# Changing a minibinder against a putative restriction endonuclease domain

The target is a putative restriction endonuclease domain-containing protein from Planctomycetota, possibly a single domain of it.

Target sequence: MSAAPRYLPHYTVADYRQWEGDWELWQGIPVSMTPSPFGPHQRIAKNVVFEIESQIRKQQCRASVLYEIDWIVSDETVVRPDVVLICGDAPEKHVESPPALVAEIQSESTAGRDREAKRDLYRENGVQTYLLIDPDGETLEAYRRTPTGDWKHEVVNETIRLSICDDCEIQIDRDSLFR

Starting binder: RRIAYFDLPEGAPLGPEVRNRPMSEETKEALREMLRRYKDGELDIEEAAEEFAEIMSRAPGYNAEEMREIHREVDR

Computed backbone of the complex, before any changes:
């Protein structure tokens, strides 16, 4: 064989931090993200942030809602969820501990198998609540960690109440996300 | 969230014997097939990333412009 073994491209957070552009890192493998999402995605993402922030302020929670920020899951895995909710103050750079909540707004390019991989990543790495929002169907799904560590799924038809960050209760109205 | 594309970032460490060399037709065909399966939903992002790494581990070369062209071909 003329082909010698090649270096397997396996990168770390230290490598990732040197790159320009929008990337994620999945078990050491870089994945390029597409340009900014279209208007409907942006509108819904803004509504998610607004609804959560309003509840944080109303309930006087010690929590921060952020968007388009990297979460360093491990030295070889970095993801950039659409929206995260973390307990305490916003970080100066990246999220480095499991968010209390992650929300993802679906796009046509997000295949069902990608949805499962993202869901599994969040479940396996300590996220308490995962919200999946479909702009086209106007649906809100929630996956919540149970005390046994299992992941409980529901379709939210009206409201969902979440206990986060030990002493914070927030309520999200489904319809408000799609206005 | 957004469409994930497979590429190697500019400046990412890569062996000198591989970087900026033409990709073989065998490598390009493997990448096209992997990308088609990813876009058709046969592979999730984690599975596609693993397959990309395996293809690249055997590749005699990598060329960023050729990789971008492969993405464009599959997107058609």
């Amino acid at each position: 064989m003329s082909a010698a073994p090649r270096y397997l491209p396996h990168y770390t957070v230290a490598d990732y931090r040197q790159w320009e552009g929008d990337w994620e890192l999945w078990q050491g493998i870089p994945v390029s993200m597409t340009p900014s999402p279209f208007g409907p995605h942006q509108r819904i993402a803004k509504n998610v942030v607004f609804e959560i922030e309003s509840q944080i302020r109303k309930q006087q929670c010690r929590a921060s809602v952020l968007y388009e920020i990297d979460w360093i899951v491990s030295d070889e895995t970095v993801v950039r969820p659409d929206v995260v909710l973390i307990c305490g103050d916003a970080p100066e750079k990246h999220v480095e501990s499991p968010p209390a909540l992650v929300a993802e707004i679906q796009s046509e390019s997000t295949a069902g198998r990608d949805r499962e991989a993202k869901r599994d990543l969040y479940r396996e790495n300590g996220v308490q609540t995962y919200l999946l929002i479909d702009p086209d169907g106007e649906t809100l799904e929630a996956y919540r960690r149970t005390p046994t560590g299992d992941w409980k799924h529901e379709v939210v038809n009206e409201t969902i109440r979440l206990s986060i960050c030990d002493d914070c209760e927030i309520q999200i109205d489904r319809d408000s996300l799609f206005r | 969230r957004r469409i994930a594309y497979f590429d190697l970032p500019e400046g990412a460490p890569l062996g000198p014997e591989v970087r900026n060399r033409p990709m073989s037709e065998e490598t390009k065909e493997a990448l096209r097939e992997m990308l088609r399966r990813y876009k058709d939903g046969e592979l999730d992002i984690e599975e596609a990333a693993e397959e990309f790494a395996e293809i690249m581990s055997r590749a005699p070369g990598y060329n960023a412009e050729e990789m971008r062209e492969i993405h464009r071909e599959v997107d058609r």

All structures and binding effects here are computed rather than measured, and may be mistaken.

## The N-terminal loop and the second helix

What does A4V do to the starting design?

Prediction: The change is computed to be neutral, and the starting design remains the current lead. Binder Ala4, in the N-terminal loop, only grazes target Val31 and Ser32. The valine candidate cannot be placed reliably on the target, so its contacts offer no explanation.

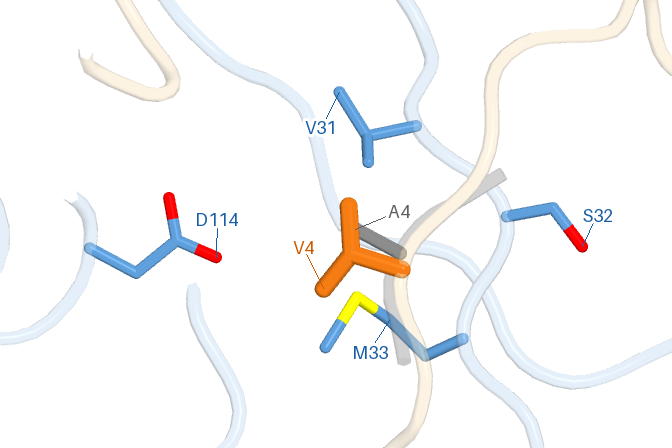
A4V beside target Val31, Ser32 and Met33, with the old side chain gray, the new one orange and target residues blue. The close-ups each come from a single predicted structure, whose polar contacts are dashed; some don't hold up in repeat predictions, and the text doesn't count them.

How does M56E, in the second helix, compare?

Prediction: It comes out about even and is not kept. Binder Met56 brushes target Tyr7, whereas Glu56 rests against target Leu8, as binder Leu8 and Phe52 now also do. Extra contacts need not improve predicted binding.

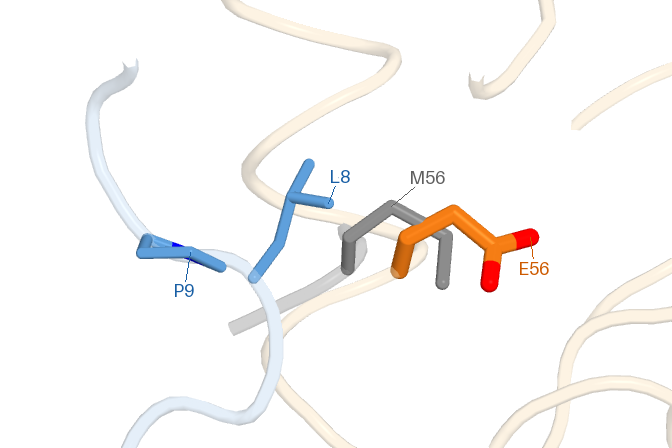
M56E with target Leu8 and Pro9.

What follows from larger side chains in both loop and helix, L8Y+A49L?

Prediction: The pair is computed to make little difference, so the current lead stands. Binder Tyr8 settles against target Tyr11, which leucine only skimmed. Binder Leu49 keeps alanine's contact with target Ile29 and adds Trp26 and Val31. Elsewhere, binder Arg1 gains a salt bridge to target Asp22, but binder Arg2 loses its bridge to target Glu68, and binder Tyr5 and Phe6 lose packing. The gains and losses may cancel.

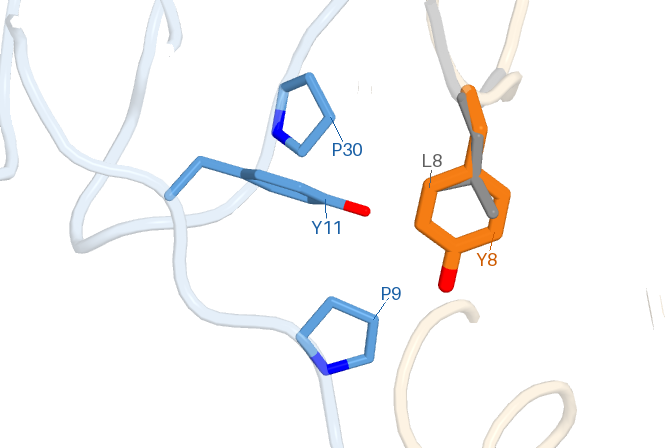
L8Y with target Pro9, Tyr11 and Pro30.

How does the loop respond to Y5F+L8G?

Prediction: This candidate is computed to be unfavorable and is dropped. Binder Tyr5 makes a backbone hydrogen bond with target Ser32 and leans on Thr34, while binder Leu8 makes only light contacts. The candidate has no dependable pose. Phenylalanine could still make the backbone bond, and glycine may loosen the loop, but neither change is tested alone.

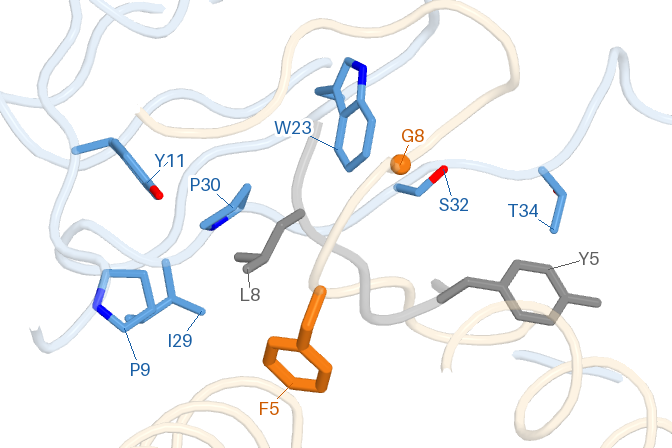
Y5F+L8G laid onto the earlier design's pose, with target Tyr11, Trp23, Pro30, Ser32 and Thr34.

What about the neighboring change F6L?

Prediction: The computed effect is unfavorable, and phenylalanine stays. Binder Phe6 lies against target Val31; with leucine, the binder's placement is uncertain. Both residues are hydrophobic, which suggests that the ring's size or flat shape matters.

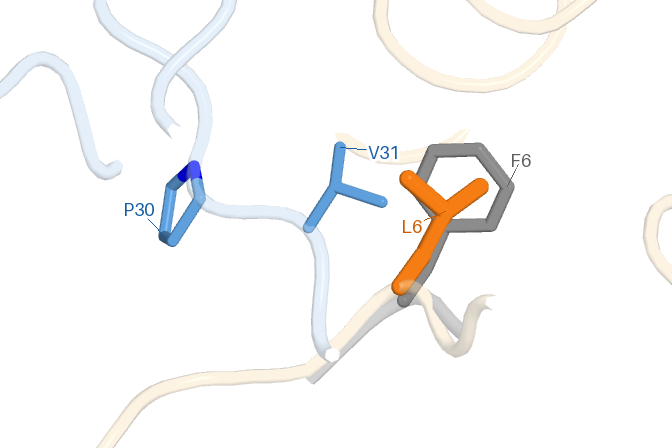
F6L with target Pro30 and Val31.

What happens with I45M+S57Y, far apart on the second helix?

Prediction: Together they are computed to be unfavorable, and neither is kept. Binder Ile45 nestles against target Trp26 and Val31, and its backbone hydrogen-bonds to target Asp114. Binder Ser57 touches target Leu8. No reliable pose emerges for the candidate. Flexible methionine may fit less well than branched isoleucine, or tyrosine may be too bulky.

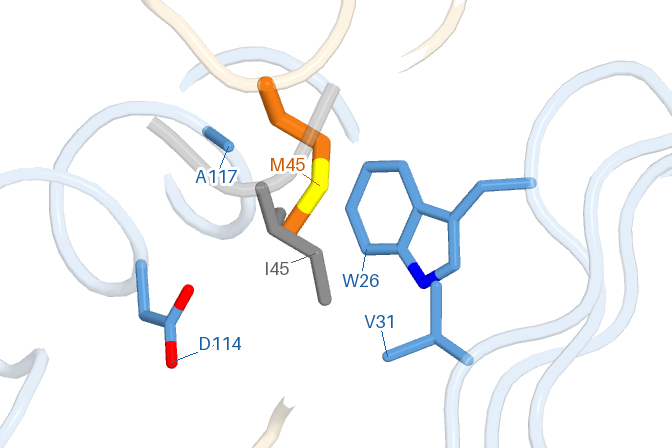
I45M with target Trp26, Val31, Asp114 and Ala117.

How does replacing two glutamates on that helix, E46L+E50R, turn out?

Prediction: The pair is computed to be favorable, and this candidate becomes the current lead. Binder Leu46 keeps glutamate's contact with target Trp26 and adds Gln27. Binder Glu50 hardly reached target Gln27, but Arg50 hydrogen-bonds to it and lies along target Ile29. Binder Ala4 also gains contact with target Met33. Leucine plausibly suits the aromatic surface, while arginine offers a long stem for packing and a tip that donates hydrogen bonds. Either change, or both, could be responsible.

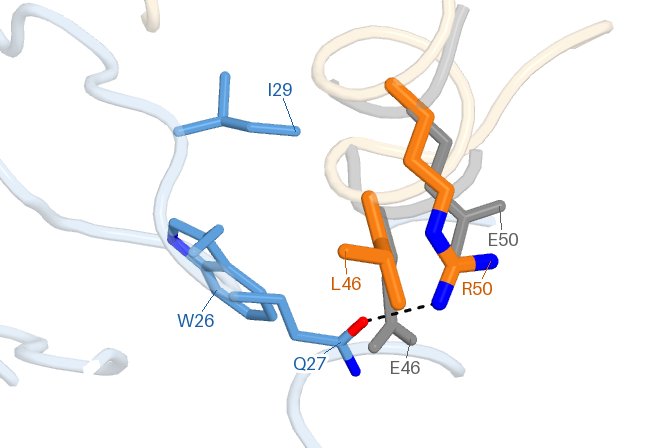
E46L+E50R with target Trp26, Gln27 and Ile29.

## Along the extended loop and its helical neighbors

What is the effect of P13E, farther along the loop?

Prediction: It is computed to be neutral and is not adopted. Like proline, binder Glu13 hydrogen-bonds through its backbone to target Tyr11, though it loses the ring's packing there. The backbone bond may be the more important interaction.

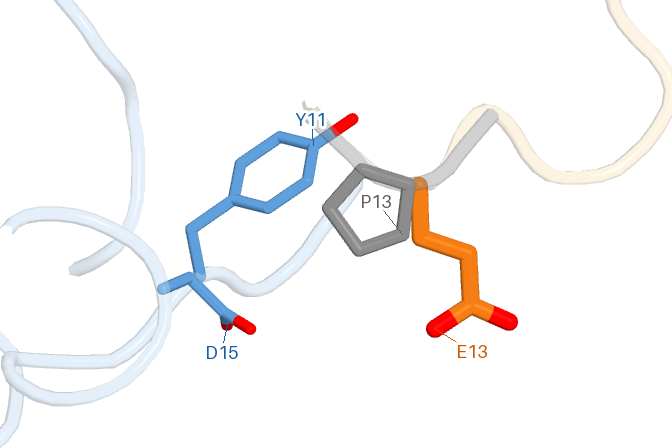
P13E with target Tyr11 and Asp15.

How does R2L, near the binder's N-terminus, fare?

Prediction: Leucine is computed to be unfavorable, so arginine remains. Binder Arg2 lies against target Met33 and Pro35 and forms a salt bridge with target Glu68, despite the like charge of target Arg80 nearby. The candidate's pose is unresolved. Leucine lacks both arginine's charge and its reach, either of which may matter.

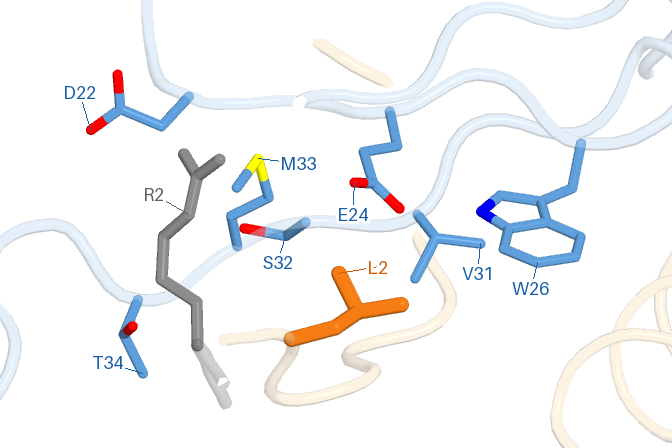
R2L with target Asp22, Glu24, Met33 and Thr34.

What does shortening an acidic loop residue, E17D, do?

Prediction: The change is computed to be favorable and joins the current lead. Neither binder Glu17 nor Asp17 holds a steady contact with the target in this comparison, so the contacts do not explain the result.

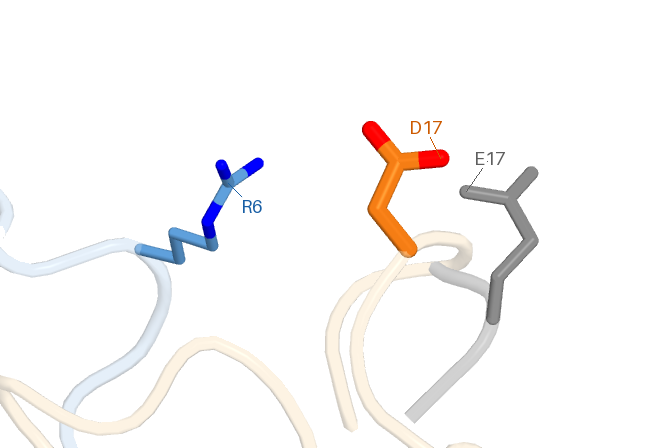
E17D with target Arg6.

How does L14W+A49L compare with this lead?

Prediction: The computed outcome is unfavorable, and both changes are discarded. In the loop, binder Leu14 touches target Tyr7, whereas Trp14 meets target Pro9 and Tyr11. Binder Leu49 again spreads from target Ile29 onto Trp26 and Val31. Binder Phe6 and Ile45 both lose target Val31, and binder Asp44 loses target Ala117, although binder Gly41 and Glu54 gain contacts. Phe6 loses that contact in both candidates carrying Leu49, hinting that leucine displaces its neighbors, but A49L is never tested alone.

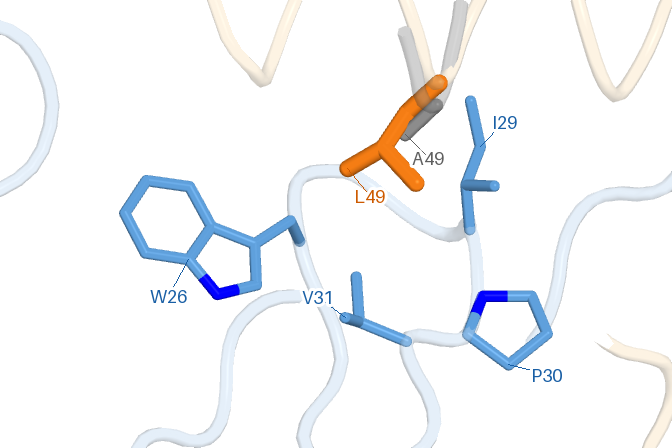
A49L with target Trp26, Ile29, Pro30 and Val31.

What comes of trimming a loop side chain with D7A?

Prediction: Alanine is computed to be favorable and is carried forward. Binder Asp7 sits against target Trp23, while Ala7 only skims Trp23 and Pro30. The salt bridge from binder Arg2 to target Glu68 also drops out. Lost contacts do not account for a gain, though it may help to remove a charge that is costly to shield from water beside an aromatic ring.

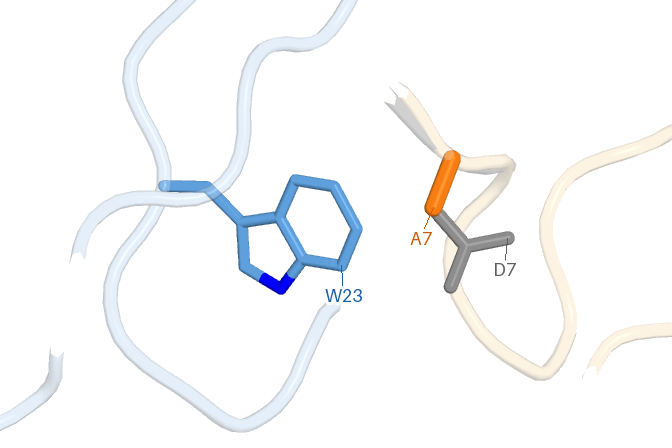
D7A with target Trp23.

## Hydrogen bonds of the loop and the helical face

What is the result of I3K+M56L?

Prediction: This combination is computed to be favorable and becomes the current lead. Binder Lys3 keeps isoleucine's backbone pairing with target Thr34 and adds another hydrogen bond from its backbone to that residue. Binder Arg1 gains backbone hydrogen bonds to target Ile105 and Ser107, plus contact with Lys118. Binder Leu56 touches target Pro9 more lightly than methionine did, and binder Leu8 loses its contact there. A better seated N-terminus may explain the gain, but the two changes cannot be separated.

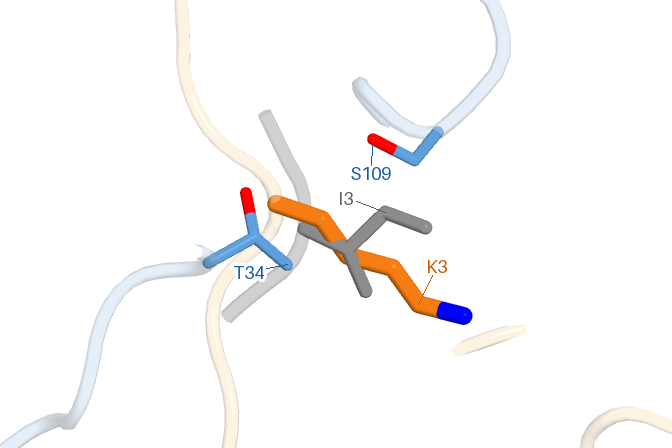
I3K with target Thr34 and Ser109.

What about K3E+Y38F, in the loop and the first helix?

Prediction: The pair is computed to be unfavorable, leaving the current lead in place. Binder Glu3 retains lysine's backbone bonds to target Thr34 and adds contact with Ser109. Binder Tyr38 hydrogen-bonds to target Asp114, but Phe38 lacks the hydroxyl and scarcely reaches it. Binder Arg2 also loses target Pro35, and binder Asp44 loses a salt bridge to target Arg113. The missing hydroxyl is a plausible cause, though the charge reversal may contribute.

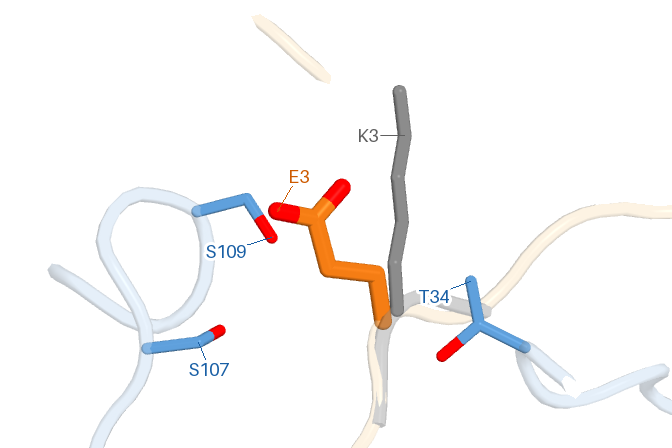
K3E with target Thr34, Ser107 and Ser109.

How does the loop take P13I?

Prediction: Isoleucine is computed to be unfavorable, and proline stays. In the current lead, binder Pro13 rests on target Tyr11 and its backbone hydrogen-bonds to target Tyr7 and Tyr11. Ile13 loses these bonds and just brushes Tyr11. Binder Asp44 loses its bridge to target Arg113, while binder Ala53 gains contact with target Pro9. Since glutamate kept the Tyr11 bond and was neutral, branched isoleucine may be disturbing the backbone's position.

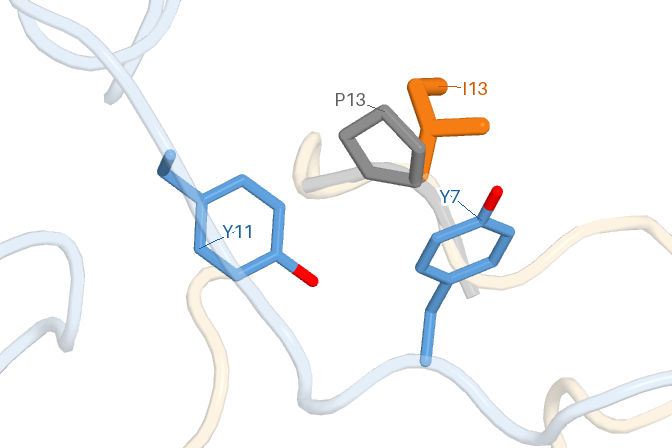
P13I with target Tyr7 and Tyr11.

## The whole interface

The best design carries E46L+E50R, E17D, D7A and I3K+M56L. It is computed to be far more favorable than the start, with a confidently predicted interface.

Final binder: RRKAYFALPEGAPLGPDVRNRPMSEETKEALREMLRRYKDGELDILEAAREFAEILSRAPGYNAEEMREIHREVDR

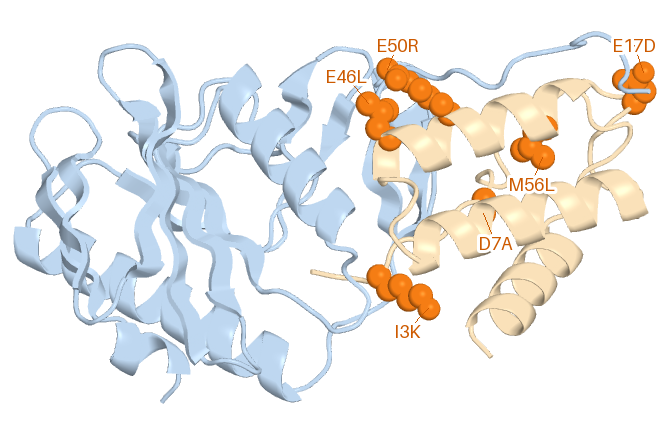
The final complex, with the target pale blue, the binder pale orange and side chains that differ from the start as orange spheres.

The predictions favor an extended loop held by backbone hydrogen bonds: binder Arg1 to target Ile105 and Ser107, binder Lys3 to target Thr34, binder Tyr5 to target Ser32, and binder Pro13 to target Tyr7 and Tyr11. Along this loop they favor phenylalanine at position 6, alanine over aspartate at 7, arginine at 2 and aspartate at 17. In the final model, binder Arg2 forms salt bridges with target Asp22 and Glu68, and binder Asp17 forms one with target Arg6, a contact that was not steady when E17D was first compared.

On the helices, the predictions favor covering target Trp26, Ile29 and Val31 with nonpolar binder Ile45, Leu46, Ala49 and Ala53, with binder Arg50 bonding to target Gln27. Binder Tyr38 supplies a hydrogen bond to target Asp114, and acidic binder Asp44 and Glu47 pair with target Arg113.

They argue against leucine at binder positions 2 or 6 and isoleucine at 13. Glycine at 8, tryptophan at 14, phenylalanine at 38, methionine at 45 and added bulk at 49 or 57 warrant milder caution, since each appears only alongside another change.